Interviewer: Which surface of the target does this binder cover?

Designer: A patch of strands and neighbouring loops on the gliding motility lipoprotein GldH, from unclassified Bacteroidota. The minibinder pairs a short strand with one of the target's and lays its third helix across aromatic and charged side chains. All structures and effects on binding here are computed, reflecting how a structure prediction model rates the interface, and none is measured.

Interviewer: The target sequence, possibly one domain of the protein, is MIIRKAKTFYLLAVCIFLLSSCDNKRYFEEYTEIPGQSWNRANILKYNVNISDTKMPFNIFLDIRNSGKYNYSNIYVFLKTQSPDNIVRIDTIQCVIADDNGRWLGKGIGDLWDNQILLRRNVVFPDTGNYIFEIEQAMREEVLEHISDVGIRIEKAIAN

The starting binder is NEAPRAMDKEFREVIKAGAKAVAGAKTLAELKRVFKVFFAAASKVLDEGDPLLVFDLNDPEGRELAEEFKAIFRGFVAVDQEYQEKARAMQ

Here is the predicted structure of the unmutated complex.
């Protein structure tokens, strides 16, 4: 019967989806929990990423988890990227985390909202070696309240 | 995405002038005027797209330019935050 075949197909599709939900694109991902959700400007978050491939494209994301008490629709950060030759690139990033109506754009878990902000698409690193990514909050406040976690995600930009 | 390019001399002078102007601004109205001037000067130096800002932190000038650039950007952020606070207060 059509209903029984559709139900069986749905169950098989869910099982296949669950088996294929592995994060096989991830090259690097680390989170830093912000003590007391109080992100001091002096608390520069540092990530050491070893790059061993200079031909594969990568996508780079900023991970930000905010609480519902956060006061702004966005978060500005400086992303400092130091290449193995000690040349530094500084990017200014606007992370939009709420819409015009004040609704949080992140994925909600309890009173926390996970945001993954695309920073760079299809980046090919020019040299192998250790790249240092540093994240500094660029807001007016010396201590930015209600930020739970911040991190960097680097994933392979090719389809599986 | 384009390959990174080194910051040219003209853009470095725009950054230095912008940072000095931000440091001298005492009111939000002055800060907004500083940004209008800065963006006009930056537009004349930049042909297309956003510059890829490369700083040599082993060089004292490179470190100073990086801090000056951050100071300019923090000034912009302060304007945006004030706008959001005023919008919230009118709700």
């Amino acid at each position: 019967m059509i209903i029984r075949k559709a139900k069986t197909f749905y169950l098989l599709a869910v099982c296949i989806f669950l088996l294929s939900s592995c994060d096989n694109k991830r090259y690097f991902e680390e989170y830093t929990e912000i003590p007391g959700q109080s992100w001091n400007r002096a608390n520069i978050l540092k990530y050491n990423v070893n790059i061993s491939d200079t031909k594969m494209p990568f996508n780079i994301f900023l991970d930000i988890r905010n609480s519902g008490k956060y006061n702004y629709s966005n978060i500005y950060v400086f992303l400092k990227t130091q290449s193995p030759d000690n040349i530094v690139r500084i990017d200014t990033i606007q992370c939009v985390i709420a819409d015009d109506n004040g609704r949080w754009l992140g994925k909600g878990i309890g009173d926390l909202w996970d945001n993954q902000i695309l920073l760079r698409r299809n980046v090919v690193f020019p040299d192998t070696g250790n790249y240092i990514f540093e994240i500094e909050q660029a807001m007016r406040e010396e201590v930015l309240e209600h930020i739970s976690d911040v991190g960097i995600r680097i994933e392979k930009a090719i389809a599986n | 995405n384009e390959a990174p390019r080194a910051m040219d001399k003209e853009f470095r002078e725009v950054i230095k002038a912008g940072a000095k102007a931000v440091a001298g601004a005492k009111t939000l109205a002055e800060l907004k005027r500083v940004f209008k001037v800065f963006f006009a000067a930056a537009s004349k130096v930049l042909d297309e797209g956003d510059p890829l800002l490369v700083f040599d932190l082993n060089d004292p000038e490179g470190r100073e330019l990086a801090e000056e650039f951050k100071a300019i950007f923090r000034g912009f952020v302060a304007v945006d935050q004030e706008y959001q606070e005023k919008a919230r207060a009118m709700q």

Each variant is compared with the best design so far, the reference. What comes of K70I with Q81I?

Designer: In helix 3, binder K70 touches target F78 and forms a salt bridge with E136, while binder Q81 hydrogen-bonds to target Y72, R140 and E141. The variant is far inferior by the score. It has no reliable placement, perhaps because two polar anchors vanish together.

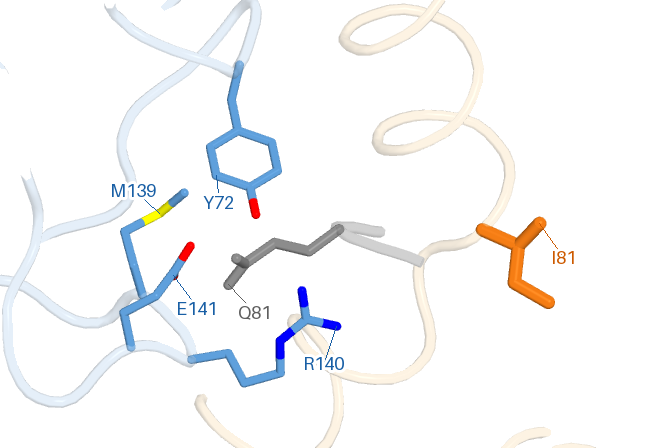
Q81I, overlaid on the earlier pose, with the old side chain gray, the new one orange and target Y72, M139, R140 and E141 blue. Here and below, any dashes link polar atoms that lie close in one sampled model; only those that persist from model to model count as bonds in the text.

Interviewer: And A66L with R88K?

Designer: Binder A66 grazes target I90, and binder R88 hydrogen-bonds to the target's N71 backbone. Predicted binding hardly moves. Leucine rests on I90 and lysine, another long hydrogen-bond donor, keeps the bond.

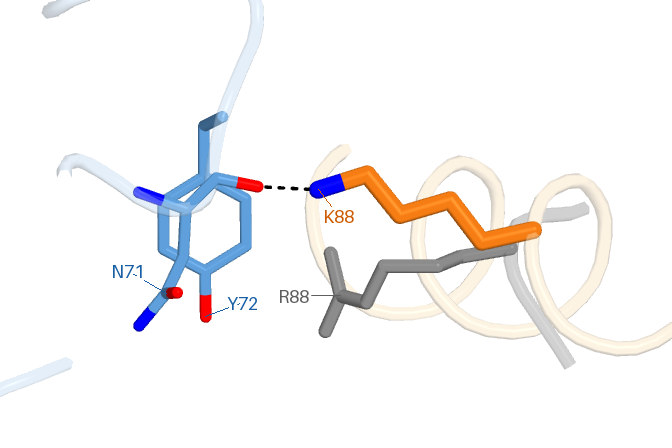
R88K beside target N71 and Y72.

Interviewer: What about N58D?

Designer: This binder loop residue only brushes target N86. The score is essentially unchanged. Aspartate finds no lasting partner, suggesting a peripheral position.

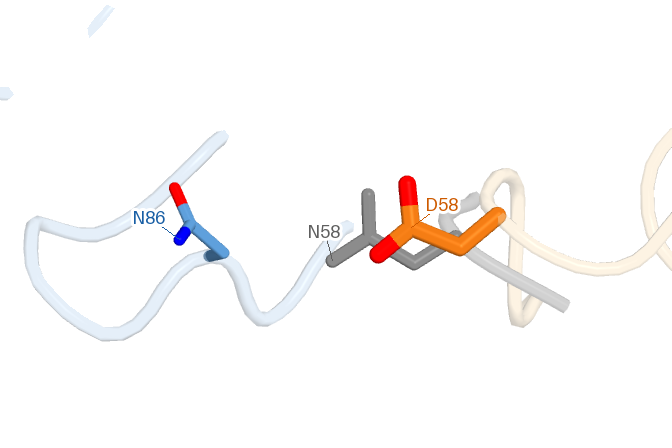
N58D near target N86.

Interviewer: How does V77L with Q81V fare?

Designer: Binder V77 sits against target Y76 and M139, a helical turn from Q81 and its hydrogen bonds. The pair is predicted to weaken binding sharply. Leucine also reaches target R140, but valine loses contact and the binder shifts. Extra bulk beside a shortened side chain may unseat the helix.

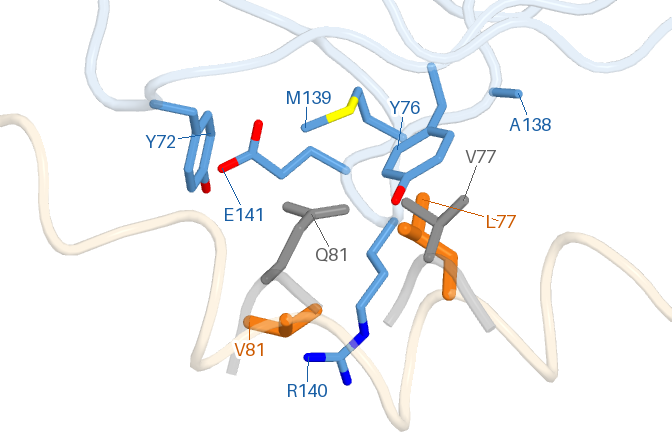
V77L and Q81V with target Y72, Y76, M139 and R140.

Interviewer: Suppose K70I comes with F73L?

Designer: Binder K70 pairs with target E136, and the binder's F73 ring lies among target Y76, F78, T92 and A138. This is expected to be a weaker binder. Isoleucine touches target F78, K80 and I90 but cannot form the salt bridge, and leucine keeps only F78. Poorer filling where the ring sat may contribute.

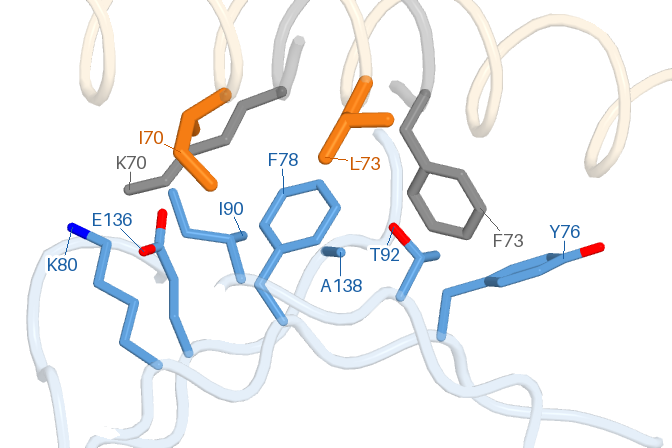
K70I and F73L among target Y76, F78, T92 and E136.

Interviewer: What does R74D do?

Designer: Binder R74, in helix 3, bridges to target E136, bonds to the Q137 backbone and leans on F78 and A138, close to the positive R41. The substitution is predicted to boost binding greatly, and becomes the reference. Aspartate trades those contacts for a salt bridge with target R140. Removing repulsion from R41 plausibly helps in this setting.

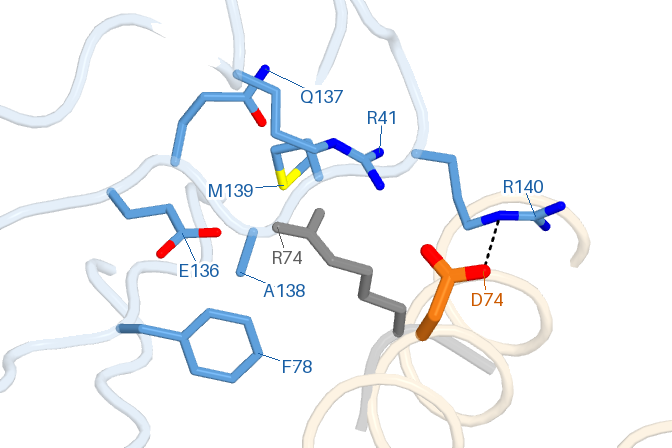
R74D with target R41, E136 and R140.

Interviewer: Next, L46E with Q84T?

Designer: Binder L46, in helix 2, skims target T92. Binder Q84, in helix 3, rests on target Y72 and hydrogen-bonds to S73 and N74. By the score, the variant is greatly inferior. Glutamate makes no stable contact, and threonine merely touches N74. It may be too short for those bonds, though the new charge could also hurt.

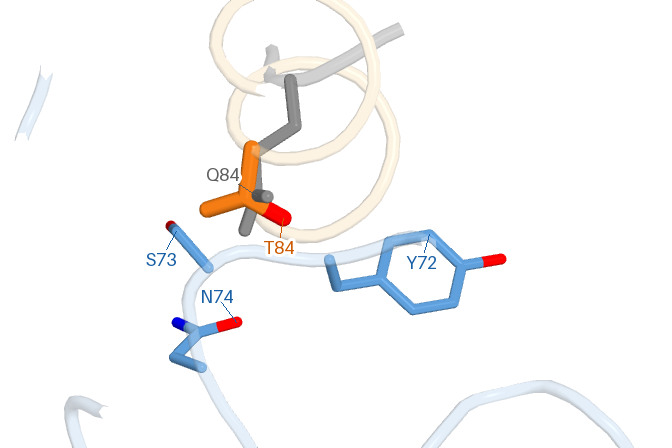
Q84T beside target Y72, S73 and N74.

Interviewer: And F73V alone?

Designer: The binder's ring spans target Y76, F78, T92 and A138. Replacing it is predicted to diminish binding. Valine reaches just F78 and T92, so this hydrophobic spot seems to need a large side chain.

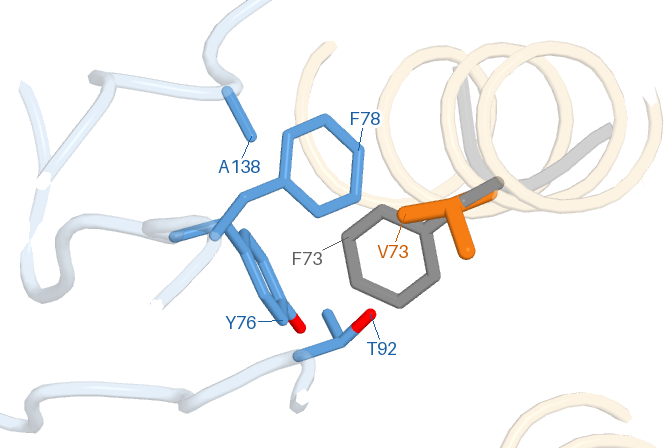
F73V among target Y76, F78, T92 and A138.

Interviewer: What happens with F39T and F55I?

Designer: Binder F39, in helix 2, touches target Q94. On the binder's strand, F55 covers target I90 and makes a backbone hydrogen bond with V88. The variant scores about level. Threonine lets go, while isoleucine leans on V88 and keeps the backbone bond, which needs no particular side chain.

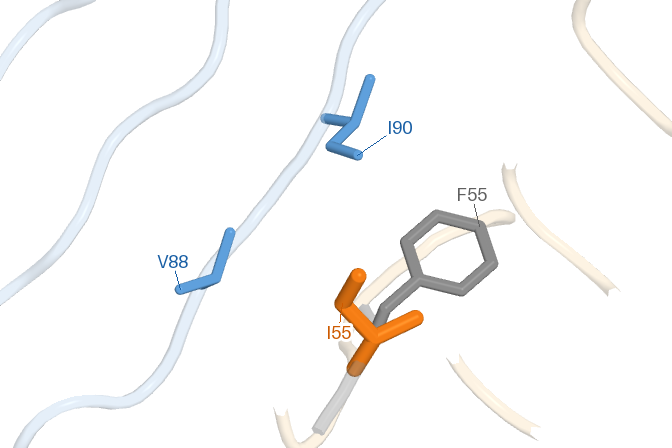
F55I with target V88 and I90.

Interviewer: How about D56Y with A78E?

Designer: Binder D56, on the strand, touches target I87, and binder A78, in helix 3, touches target R140. A much weaker binder is expected. No dependable arrangement emerges. Either larger side chain might crowd the interface, but there are no contacts to settle it.

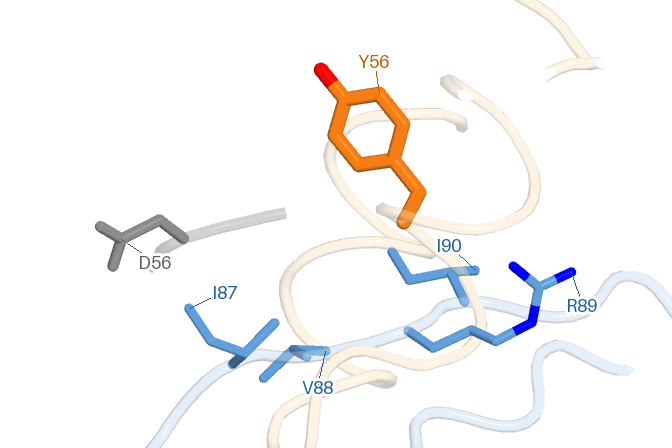
D56Y, overlaid on the earlier pose, beside target I87, V88, R89 and I90.

Interviewer: What of K70Y?

Designer: The binder's lysine lies on target F78 and pairs with E136. Binding is predicted to stay much the same. Tyrosine covers target F78, K80 and I90 and hydrogen-bonds to K80, which may offset the lost salt bridge.

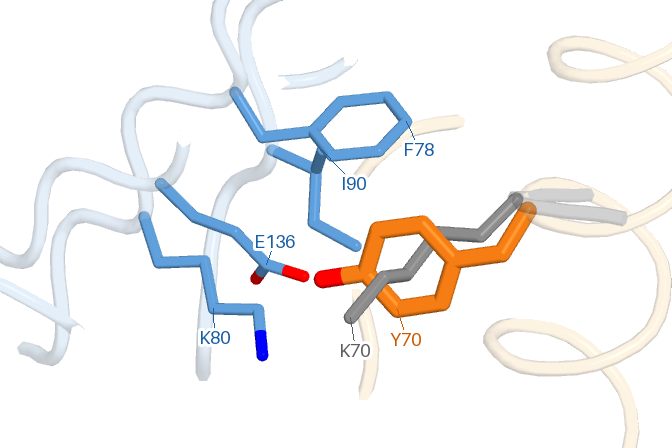
K70Y with target F78, K80, I90 and E136.

Interviewer: And F55Y with L57E?

Designer: Binder F55 sits on target I90, and binder L57, in the loop just beyond, on target V88. Together the substitutions are predicted to strengthen binding, and both join the reference. Tyrosine covers V88 and I90. Glutamate bridges to target K80, touches Q82 and V88, and makes a backbone bond with N86. The strand pairing seems better secured, though neither substitution can be credited alone.

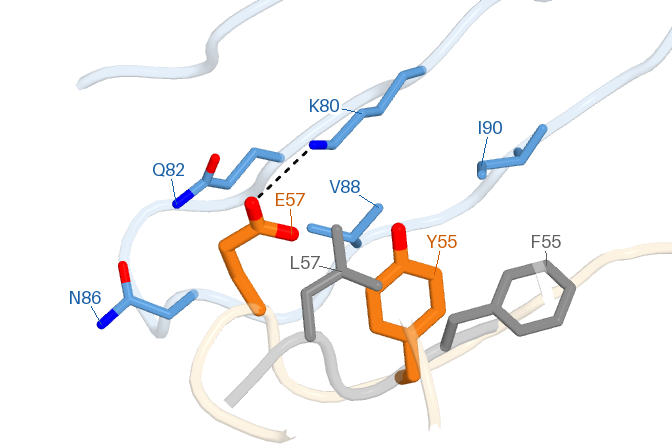
F55Y and L57E with target K80, Q82, N86, V88 and I90.

Interviewer: What about F39L with Q81I?

Designer: Binder F39 touches target Q94. Binder Q81 now lies against target Y72, M139 and R140, hydrogen-bonding only to E141. The score shows no real difference. Leucine loses contact, but isoleucine stays on Y72 and M139. Packing apparently suffices here, so Q81I's earlier showing probably depends on its companion substitution or background.

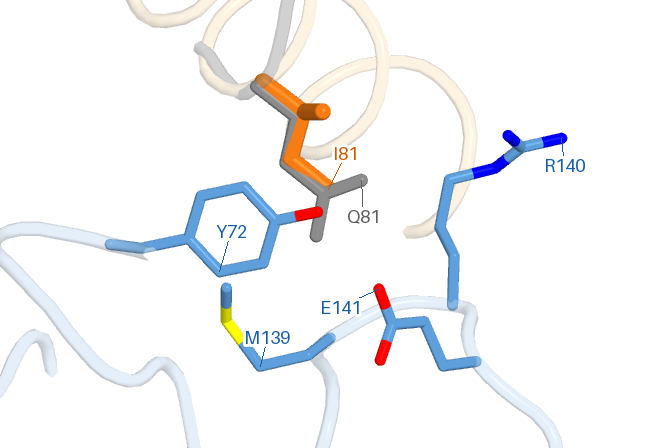
Q81I with target Y72, M139, R140 and E141.

Interviewer: Then A66E with D80I?

Designer: Binder A66 is at the edge of target I90, and binder D80, in helix 3, hydrogen-bonds to target N74 and Y76. This is predicted to diminish binding severely. The binder has no trustworthy position. Isoleucine cannot make those bonds, and glutamate brings charge near a hydrophobic residue, so either could be responsible.

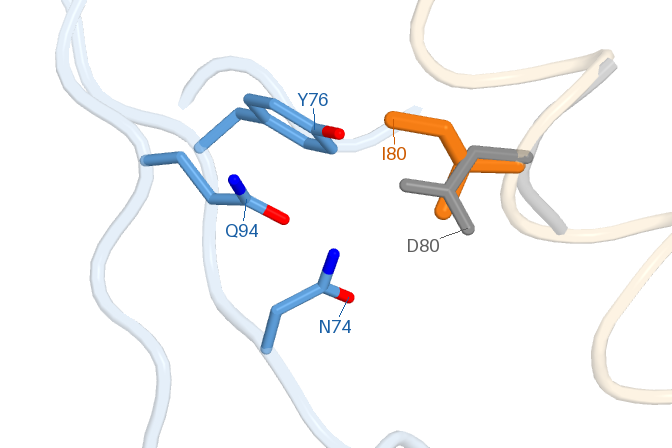
D80I, overlaid on the earlier pose, near target N74, Y76 and Q94.

Interviewer: What does V77A do?

Designer: Binder V77 currently contacts target Y76, M139 and R140. The variant is inferior by the score. Alanine retains only Y76. Binder Q81 regains bonds to target Y72 and R140, but in this background they apparently do not repay the lost packing.

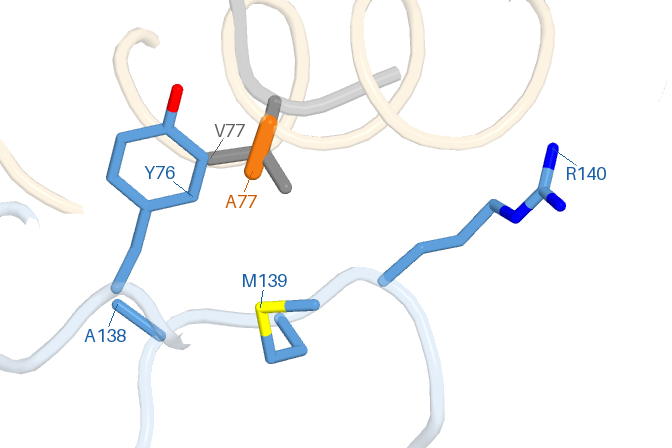
V77A with target Y76, M139 and R140.

Interviewer: And D74R together with V77A?

Designer: In the reference's current model, binder D74 pairs with target R41, and V77 has those same contacts. The combination is expected to be a stronger binder and becomes the reference. Arginine again sits near R41, but bridges to target E136, rests on F78 and A138, and bonds to the backbones of Q137 and now M139. Alanine touches only target Y76.

Since V77A alone scores worse, restoring arginine makes the difference, although removing it helped earlier. Perhaps alanine leaves room for arginine to settle against the target's loop, so that the two positions work as a pair.

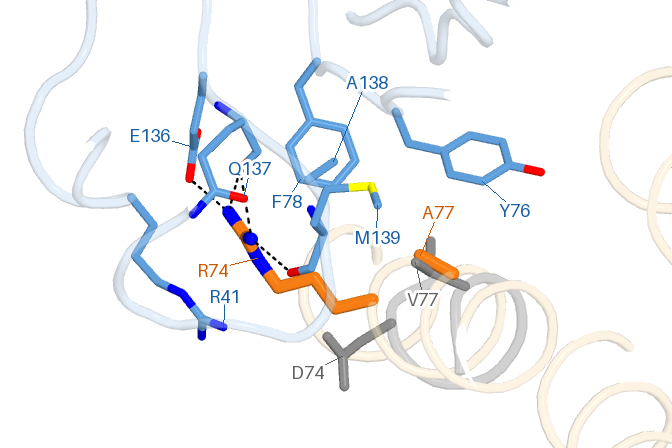
D74R and V77A with target R41, Y76, E136, Q137 and M139.

Interviewer: How about N1Y with E57L?

Designer: Binder N1, at the chain's tip, has no regular partner, while binder E57 bridges to target K80 and touches Q82, N86 and V88. Predicted binding holds about steady, and the reference stays. Tyrosine makes no lasting contact. Leucine keeps V88 and the N86 backbone bond, suggesting that the salt bridge is dispensable.

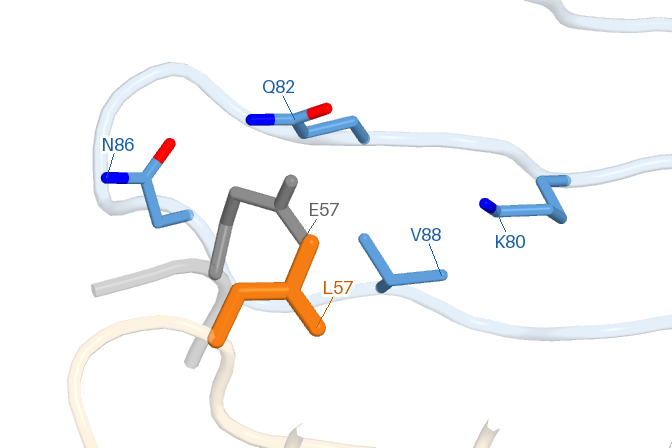
E57L with target K80, Q82, N86 and V88.

Interviewer: Which design is best overall?

Designer: The one carrying F55Y, L57E and V77A, with arginine back at binder position 74. It is far superior to the start by the score, and its interface is confidently predicted.

Its sequence is NEAPRAMDKEFREVIKAGAKAVAGAKTLAELKRVFKVFFAAASKVLDEGDPLLVYDENDPEGRELAEEFKAIFRGFAAVDQEYQEKARAMQ

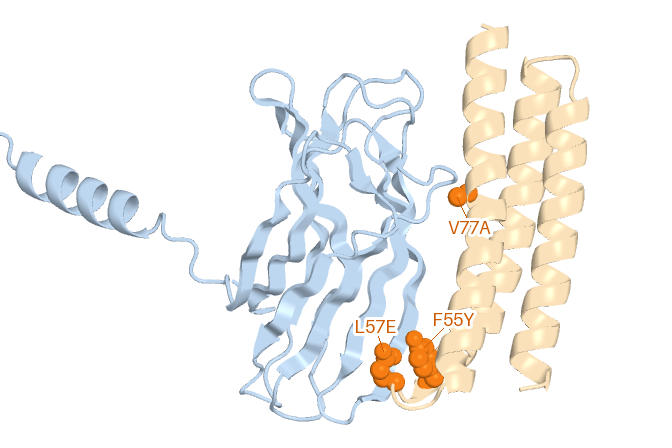
The final complex, with the target pale blue, the binder pale orange and side chains that differ from the start as orange spheres.

Interviewer: What does this target want from a binder?

Designer: The predictions favor backbone pairing from binder positions 53, 55 and 57 to target I90, V88 and N86, with an aromatic or hydrophobic side chain at 55 and glutamate or leucine at 57. In the binder's helix 3, they favor a large ring at 73 over target Y76 and F78, and either aspartate at 74 with valine at 77 or, better, arginine with alanine. Binder D80 and Q84 supply hydrogen bonds around target S73, N74 and Y76. Lysine or tyrosine suits binder position 70, and glutamine or, in some settings, isoleucine suits 81.

They disfavor shrinking binder F73 or putting alanine at 77 alongside aspartate at 74. Replacing binder D80 or Q84, or enlarging D56 or A78, also looks risky, though that evidence comes only from paired substitutions.